# Reading a Minibinder Interface on a Phage Tail Terminator

The surface covered here is mixed. Helices supply a greasy patch bordered by charged side chains, and next to it lie strands and loops that offer both exposed backbone and further charge. The target is the tail terminator from Mementomorivirus, a protein of the kind that caps the end of a phage tail. The binder is a 92-residue minibinder whose first two helices do most of the touching.

Structures and verdicts on binding alike come from computed predictions of the interface, not from measurement. Whether any of these designs really binds is unknown.

Target sequence: MTTRPITLEHADLGRLVSTLVVIDGVEAVPVNAYTIRPLADLNAEGWAEPSDAPEPEADGVRYPDVDVTLTGIDSHPFAIIKAVSDGLRAAGVGARERDEFRDEALGGDYDNVIQTAMRWVNVS

Starting binder sequence: SSSELMWRRMREVYRRLYRRIKSLKDEILERHEGRLSRRVIKAAGELARIAKELMDEMVDIEHMSEEEAEERMDEVSRKVKRKLAEIRRRVR

The predicted pose of the binder on its target:
């Protein structure tokens, strides 16, 4: 089975780091713990491998002093939401802001959960 | 796929129950604005605990089979609704 690391970027949705696999002759990319999608479909939706230019750092993290470690925990969506919510609360971030995080994270698919976490806190 | 459908299902259950919890909390605090008795403070704390327990339940559910997850979501929904009804009666 042929695999390689892949990074895909989308102008509006951010960055996806994953593995390119070939299934029945079709290039595909796992996009979360539950879903693998054909690369061609991702390309049609605006995801593309970056050019050779250095990748820019993401725009500012909302709470850069809040550290949430996702390595070594379950990558399931609710586990991620819980970890970030707990980190925000421990840092003294109020309930209104934590509600905003939950609404944003729940507003889309699994990719949205990861991308929201990365926009809100320092993820390792 | 079935994984995507389960995510959407769980998300809907969580959002619906969380909104019920939040609505009751907002109702209690608005009704008692400026006069936070011991009973009101205790109710707000219990609602926060119910919300935390709901998140913990969803974390557990996402590791279950589809059949087990649906049964457990039904159980969690009934438990949350029962607890909210008890709080509402206590702090009318």

On the target, F78 is the centre of the greasy patch, with P77, A79, I81, L106 and V113 around it. K82, R98, D99, R102 and D109 add charge, and D12, L13, L16, V17 and V31 line the neighbouring loop and strands.

In the starting design, binder helix 1 lays W7, M10, R11, Y14, R15 and Y18 along this surface. Helix 2 adds M55, D56, M58, V59, E62 and H63. Each trial below changes the working design, which is the best version so far.

## Trial 1

The mutations are Y14F and R15E on helix 1, and E62S on helix 2. Together they are predicted to be severely harmful, and the working design stays as it was.

Y14 rests against the target's F78, R102 and L106 and hydrogen-bonds to R102, while R15 lies on L106. E62 touches H76 and F78, and its side chain hydrogen-bonds to the backbone of F78 and A79. With all three changed, the model finds no placement reliable enough to read new contacts from. Serine is shorter than glutamate and uncharged, so it probably cannot keep E62's hold, but the three changes are not separated.

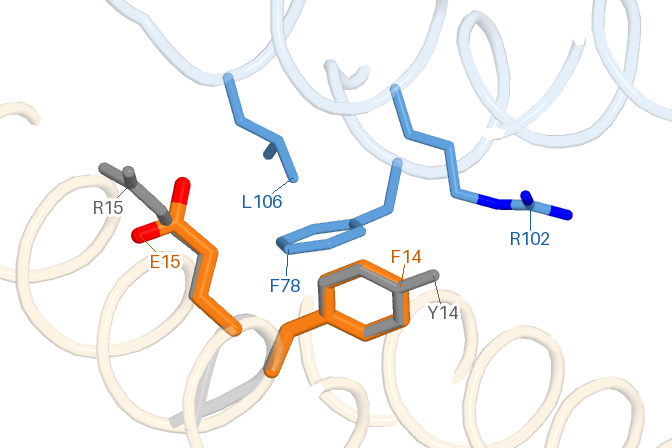
Y14F and R15E laid onto the earlier pose, with old side chains gray, new ones orange, and the target's F78, R102 and L106 blue. Here and below, any dashes link polar atoms that lie close in one sampled model; the description keeps to bonds found in a majority of the models.

## Trial 2

Two mutations are made: E4Q near the start of helix 1 and D56S on helix 2. The modelled interface deteriorates greatly, so neither is kept.

E4 has no steady contact with the target. D56 forms a salt bridge with the target's K82, and uncharged serine cannot replace it. That loss is a plausible part of the result, though the predicted pose is too uncertain to show what else changes.

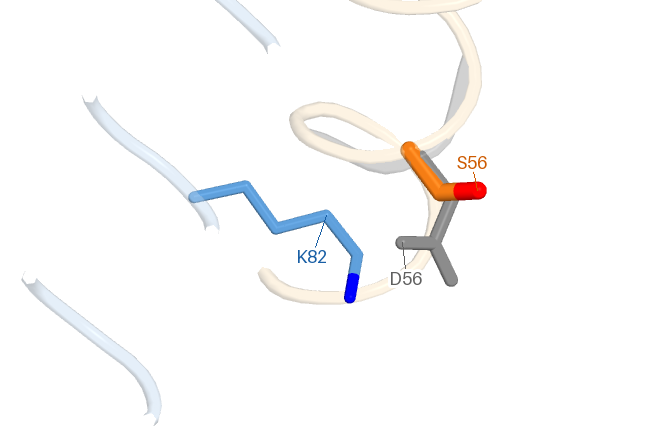
D56S laid onto the earlier pose, with the target's K82.

## Trial 3

This trial combines R15F on helix 1 with E62T and H63R on helix 2. It is predicted to be harmful, and the working design is unchanged.

F15 leaves L106 and only grazes the target's D103. T62 still touches H76 but loses F78 and both hydrogen bonds to backbone. R63 does gain a salt bridge with D74, where H63 had a hydrogen bond, and M10 and K22 pick up contacts with H76 and D99. V59 loses A79. The new charge pairing apparently does not make up for what goes missing, perhaps because threonine is too short to do glutamate's job.

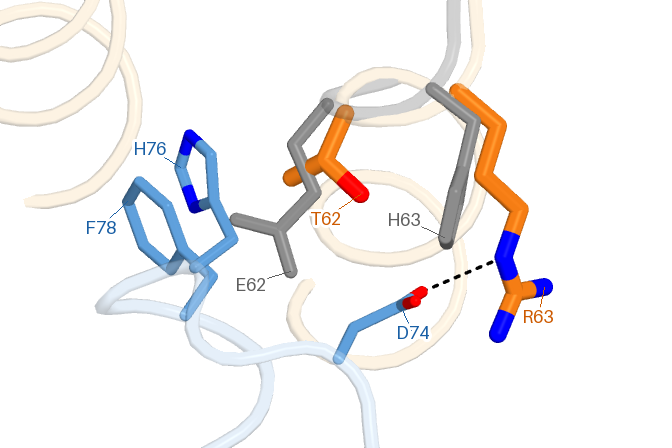
E62T and H63R, with the old binder laid onto the new pose, near the target's D74, H76 and F78.

## Trial 4

S1A sits in the leading loop, and R11Y and K22V sit on helix 1. As a set they are predicted to be strongly harmful and are dropped.

S1 makes no steady contact. R11 lies on L106 and its side chain hydrogen-bonds to the backbone of L106 and G108; K22 comes only loosely near D99. The model offers no dependable pose for the variant. R11Y and K22V each remove a positive charge, which may hurt beside a surface containing D99 and D109, but the trial cannot say which change matters.

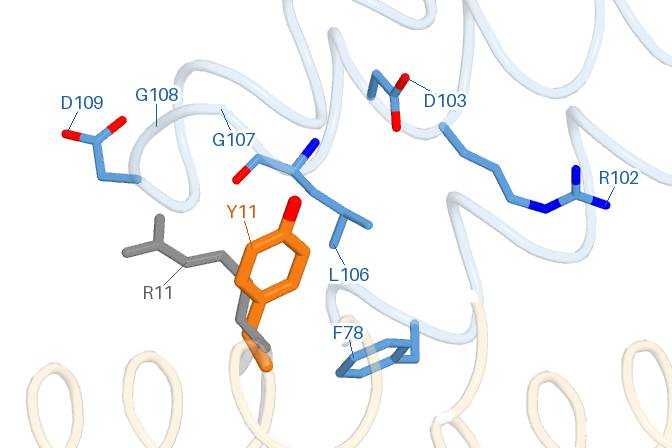
R11Y laid onto the earlier pose, with the target's F78, R102, D103, L106, G107, G108 and D109.

## Trial 5

W7F and R8E are neighbours on helix 1. This pair is predicted to be helpful, and both mutations enter the working design.

W7 rests against P77, F78, L106, D109 and V113. F7 keeps all five and adds Y110 as the pose shifts. R8 had no steady contact; E8 lightly meets G108 and D109. R15 also gains a side-chain hydrogen bond to the backbone of L106. Phenylalanine is smaller than tryptophan but still aromatic, so it may simply settle better into this greasy site. The pair was not split, so the credit remains shared.

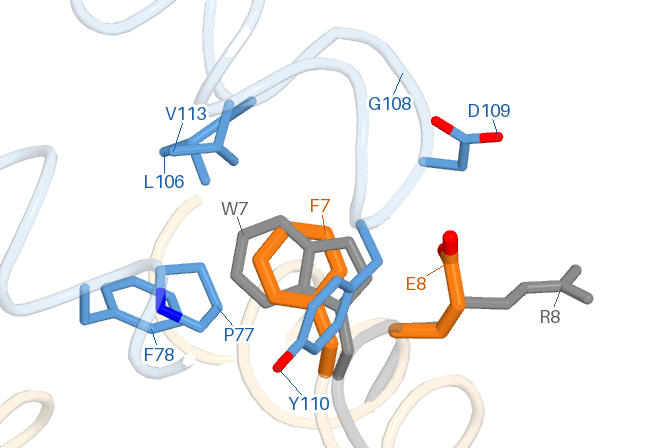
W7F and R8E, with the old binder laid onto the new pose, near the target's P77, F78, L106, G108, D109, Y110 and V113.

## Trial 6

Here F7V on helix 1 joins M55I and E62Q on helix 2. The modelled interface deteriorates badly, and the working design keeps F7, M55 and E62.

F7 covers the patch from P77 to V113, M55 touches F78, I81 and K82, and E62 holds the backbone of F78 and A79. None of these contacts can be followed afterwards, because the predicted placement is unreliable. Valine is small and has no ring, so it likely leaves much of F7's site unfilled; the two helix 2 changes may contribute as well.

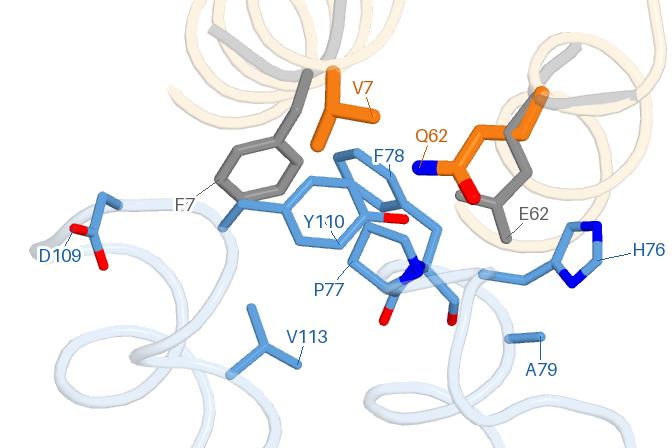
F7V and E62Q laid onto the earlier pose, with the target's H76, P77, F78, A79, D109, Y110 and V113.

## Trial 7

The mutations are E4A on helix 1 and M58E on helix 2. A large loss is predicted, and both are set aside.

E4 still has no steady contact, whereas M58 lies against the target's F78. The variant yields no pose worth interpreting. Glutamate would put a negative charge against a greasy aromatic ring, a likely reason for the loss, although E4A was changed at the same time.

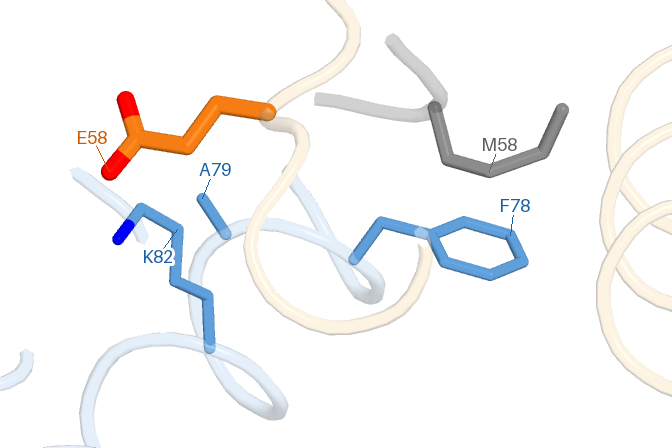
M58E laid onto the earlier pose, with the target's F78, A79 and K82.

## Trial 8

All three mutations lie on helix 2: I41L, A48E and E62I. They are predicted to be very harmful together, so the working design stands.

L41 only grazes P38. A48 had touched D12, but E48 sits near the target's D41, negative beside negative. I62 reaches D74 and H76 but gives up F78 and the hydrogen bonds to backbone. The pose shifts, costing F7 its contact with D109, R15 its contact with L106 and H63 its contact with H76, while M10 gains H76. Isoleucine's nonpolar side chain cannot hydrogen-bond as E62 does, which probably accounts for some of the damage.

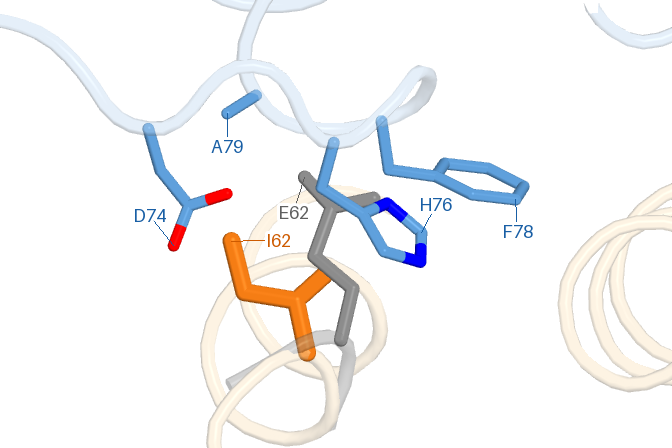
E62I, with the old binder laid onto the new pose, near the target's D74, H76, F78 and A79.

## Trial 9

R11K on helix 1 is paired with H63K on helix 2. The pair is predicted to be harmless, neither gaining nor losing appreciably, and is not carried forward.

R11 and K11 both lie on L106. The side-chain hydrogen bond moves from the backbone of L106 to that of G108. K63 meets H76 more loosely than H63 did. Lysine keeps arginine's positive charge and much of its length, which may be why position 11 tolerates the swap.

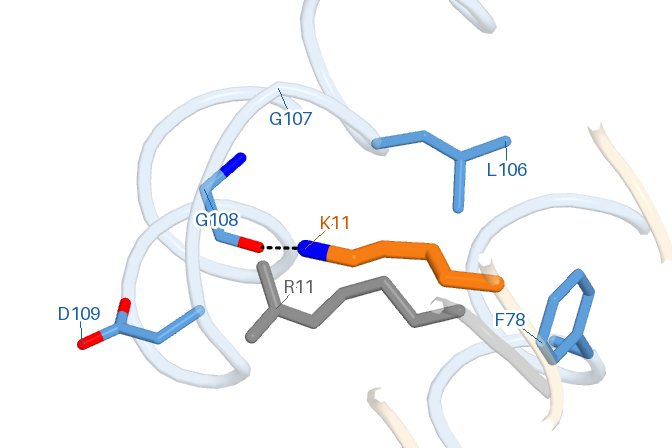
R11K, with the target's F78, L106, G107, G108 and D109.

## Trial 10

E8R returns position 8 to its starting residue, and K52R changes helix 2. The modelled interface improves, and both mutations are carried forward.

E8 had only light contact with G108 and D109, and R8 has no steady contact. K52 sat near K82, positive beside positive. R52 instead forms a salt bridge with the target's D12, though it also lies near R89. Binder residue R38 now comes close to R37, another pairing of like charges. The new salt bridge is a reasonable explanation for the gain, but E8R was never tested apart from it.

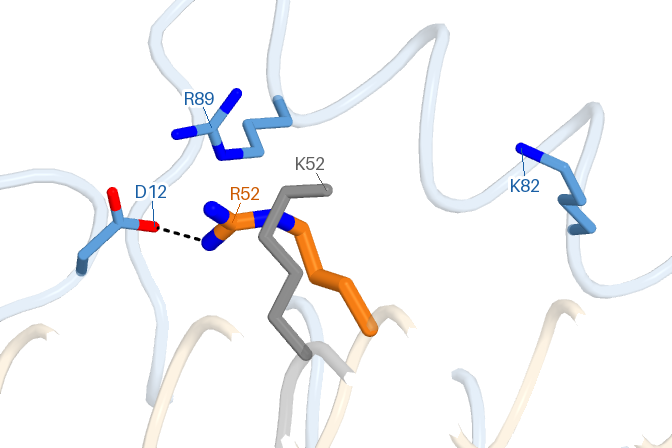
K52R, with the target's D12, K82 and R89.

## Trial 11

R11K returns, now with A44L on helix 2. The prediction barely moves: the pair looks harmless, and the working design is left alone.

K11 stays on L106, and its side chain hydrogen-bonds to the backbone of both L106 and G108, where R11 reached only G108. L44 rests on L13 just as A44 did. Elsewhere, Y14 loses its hydrogen bond to R102 and Y18 loses its contact with the same residue. These small gains and losses may roughly cancel.

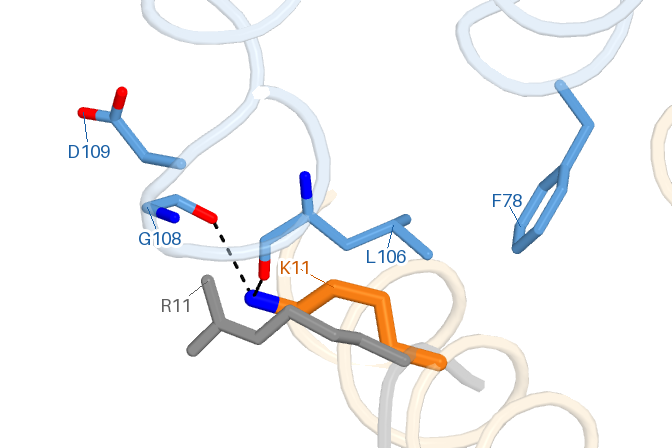
R11K, with the target's F78, L106, G108 and D109.

## Trial 12

R38N and A48Y both fall on helix 2. They are predicted to be harmful and are not kept.

R38 forms a salt bridge with the target's E45, despite sitting near R37. N38 merely skims N32. Y48 gives up A48's contact with D12 and touches L13 and E45 instead, while I41 gains V31. Asparagine carries no charge to pair with E45, so losing that bridge may outweigh the added contacts.

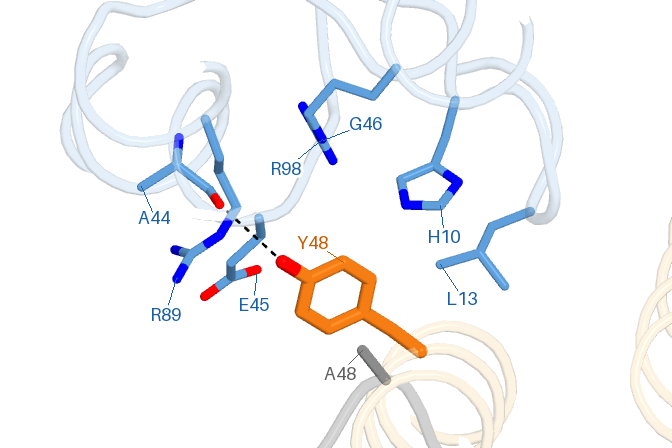
A48Y, with the target's H10, L13, A44, E45, G46, R89 and R98.

## Trial 13

The set is M10E on helix 1, G34R in the loop between the helices, and M58I on helix 2. Its predicted effect is strongly harmful, and the working design does not change.

M10 and M58 both rest against F78, while G34 lies loosely near V31 and N32. The model gives no trustworthy arrangement for the variant. M10E sets a charge against greasy F78, a probable source of trouble, but the other two mutations cannot be cleared.

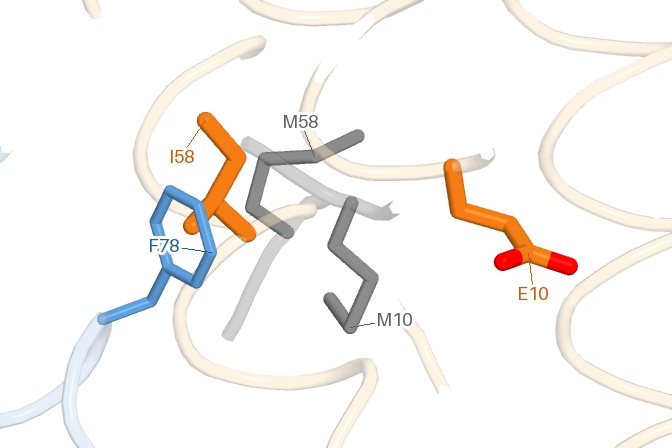
M10E and M58I laid onto the earlier pose, with the target's F78.

## Trial 14

R11K on helix 1 comes with L36P in the loop and A48V on helix 2. The trio is predicted to be helpful, and all three join the working design.

K11 again rests on L106 and hydrogen-bonds to the backbone of L106 and G108. L36 had only loose contact with the strands; P36 lies against L16, V29 and L42, and its backbone hydrogen-bonds to R37. V48 trades D12 for L13. G34 gains a backbone-to-backbone hydrogen bond with V17, and its backbone also bonds to S18. K25's side-chain hydrogen bond moves from the backbone of D12 to that of L13.

R11K changed little in two earlier pairs, so the gain more likely involves P36, V48 or both. Both are nonpolar side chains placed against nonpolar target residues.

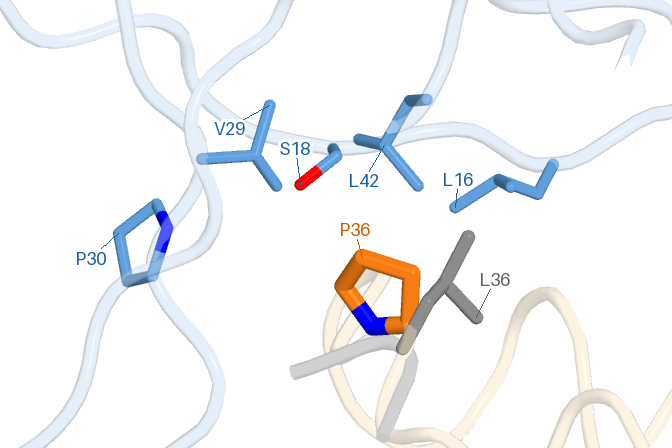
L36P, with the old binder laid onto the new pose, near the target's L16, S18, V29, P30 and L42.

## Trial 15

K11I on helix 1 is tried with V48Y on helix 2. The modelled interface deteriorates, and K11 and V48 remain.

I11 still touches L106 but loses both hydrogen bonds. Y48 leaves L13 for the target's A44, E45 and G46, and hydrogen-bonds to R98. As the pose shifts, K25 forms a salt bridge with D12 and L29 touches D12, but F7 loses L106, K25 loses its bond to the backbone of L13, and G34 loses V17. Isoleucine has no polar group to replace lysine's bonds, which plausibly tips the balance.

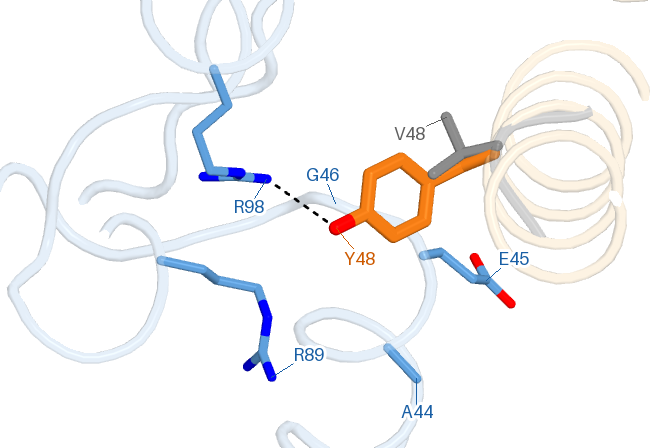
V48Y, with the old binder laid onto the new pose, near the target's A44, E45, G46, R89 and R98.

## Trial 16

The mutations are K11D on helix 1 and R35Y in the loop. A severe loss is predicted, so the working design is retained.

D11 keeps L106 but not the hydrogen bonds to backbone. R35 touches only V31, whereas Y35 reaches L16, V31, L42 and W47, with hydrogen bonds to V31, E45 and W47. Even so, G34 loses its bonds to V17 and S18, K25 loses L13, and E4 ends up near D109, negative beside negative. K11D swaps a positive charge for a negative one in that same neighbourhood, a likely handicap. Y35's many contacts do not rescue the prediction.

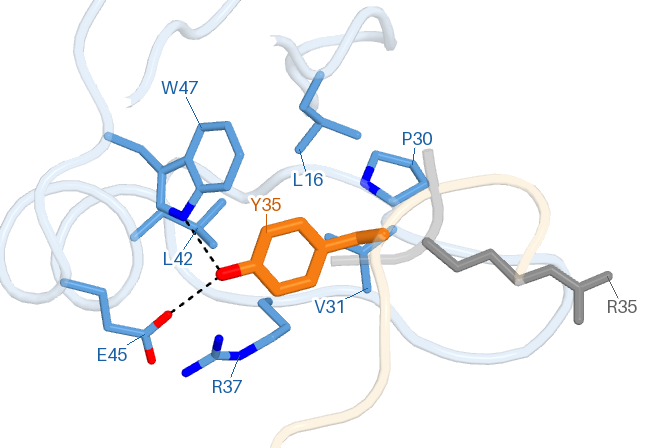
R35Y, with the target's L16, P30, V31, R37, L42, E45 and W47.

## Trial 17

E4K and K25W both lie on helix 1. They are predicted to be strongly harmful and go no further.

E4 had light contact with D109 and Y110; K4 has none that lasts. K25 hydrogen-bonds to the backbone of L13, but W25 only skims that residue. The pose shifts, and G34 again loses V17 and S18. Bulky, uncharged tryptophan is probably a poor stand-in for lysine here, though E4K's share is unknown.

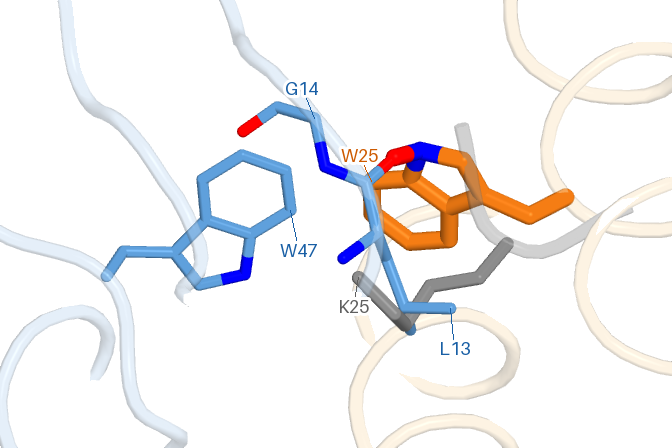
K25W, with the target's L13, G14 and W47.

## Trial 18

Y18W on helix 1, R35L in the loop and M58S on helix 2 are made together. The set is predicted to be very harmful, and the working design holds.

Y18 touches D99 and R102 and hydrogen-bonds to both, R35 rests on V31, and M58 rests on F78. No reliable pose emerges to show their replacements at work. Serine is small and polar, so it likely covers F78 poorly, but the other two changes may matter too.

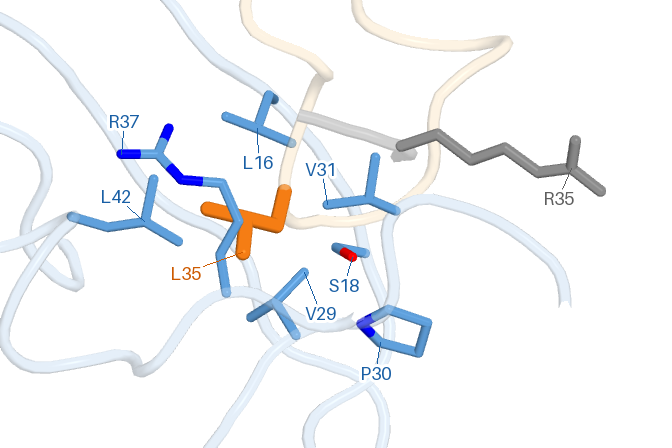
R35L laid onto the earlier pose, with the target's L16, S18, V29, P30, V31, R37 and L42.

## The final design

The best design overall is the one reached in Trial 14. It differs from the start by W7F, R11K, L36P, A48V and K52R, and its predicted interface is far better.

Final binder sequence: SSSELMFRRMKEVYRRLYRRIKSLKDEILERHEGRPSRRVIKAAGELVRIARELMDEMVDIEHMSEEEAEERMDEVSRKVKRKLAEIRRRVR

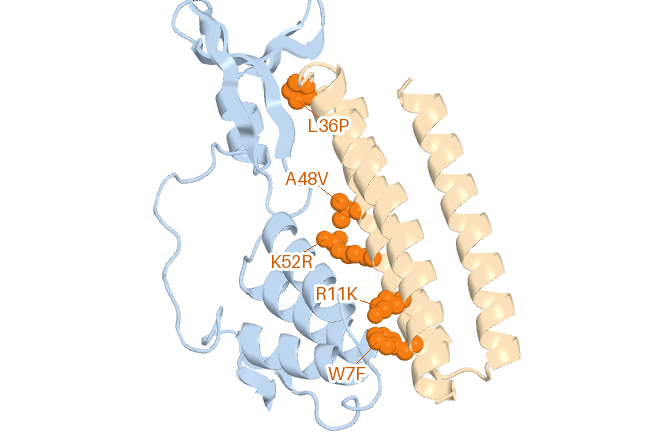
The whole final complex, with the target pale blue, the binder pale orange, and the side chains that differ from the start shown as orange spheres.

## What this target wants from a binder

The predictions favor a greasy core around the target's F78. Position 7 wants an aromatic residue: phenylalanine appears in the improved design, while valine appears in a losing set. Methionine at 10 and 58 is best left alone. Glutamate at either, and isoleucine or serine at 58, came only with large predicted losses, always alongside other changes.

Around that core, they favor specific polar partners. Position 11 accepts arginine or lysine, but tyrosine, isoleucine and aspartate all fell in losing sets. Glutamate at 62 holds the backbone of F78 and A79, and none of its four replacements did well. Aspartate at 56 suits K82, arginine at 52 can pair with D12, and lysine at 25 can reach the backbone of L13.

Near the strands and the L13 loop, proline at 36 and valine at 48 arrived together with a gain. Tyrosine at 48 lost twice and glutamate once, so a modest nonpolar side chain looks the safer choice there.

Avoid acidic side chains against F78, and don't judge a mutation by how many contacts it adds: Y35 gained many in a set that lost badly. Some doubt remains. Position 4 has little contact, yet all three sets that changed it did poorly, and the contacts do not explain why. Since every trial combined mutations, these lessons are leads to test one at a time.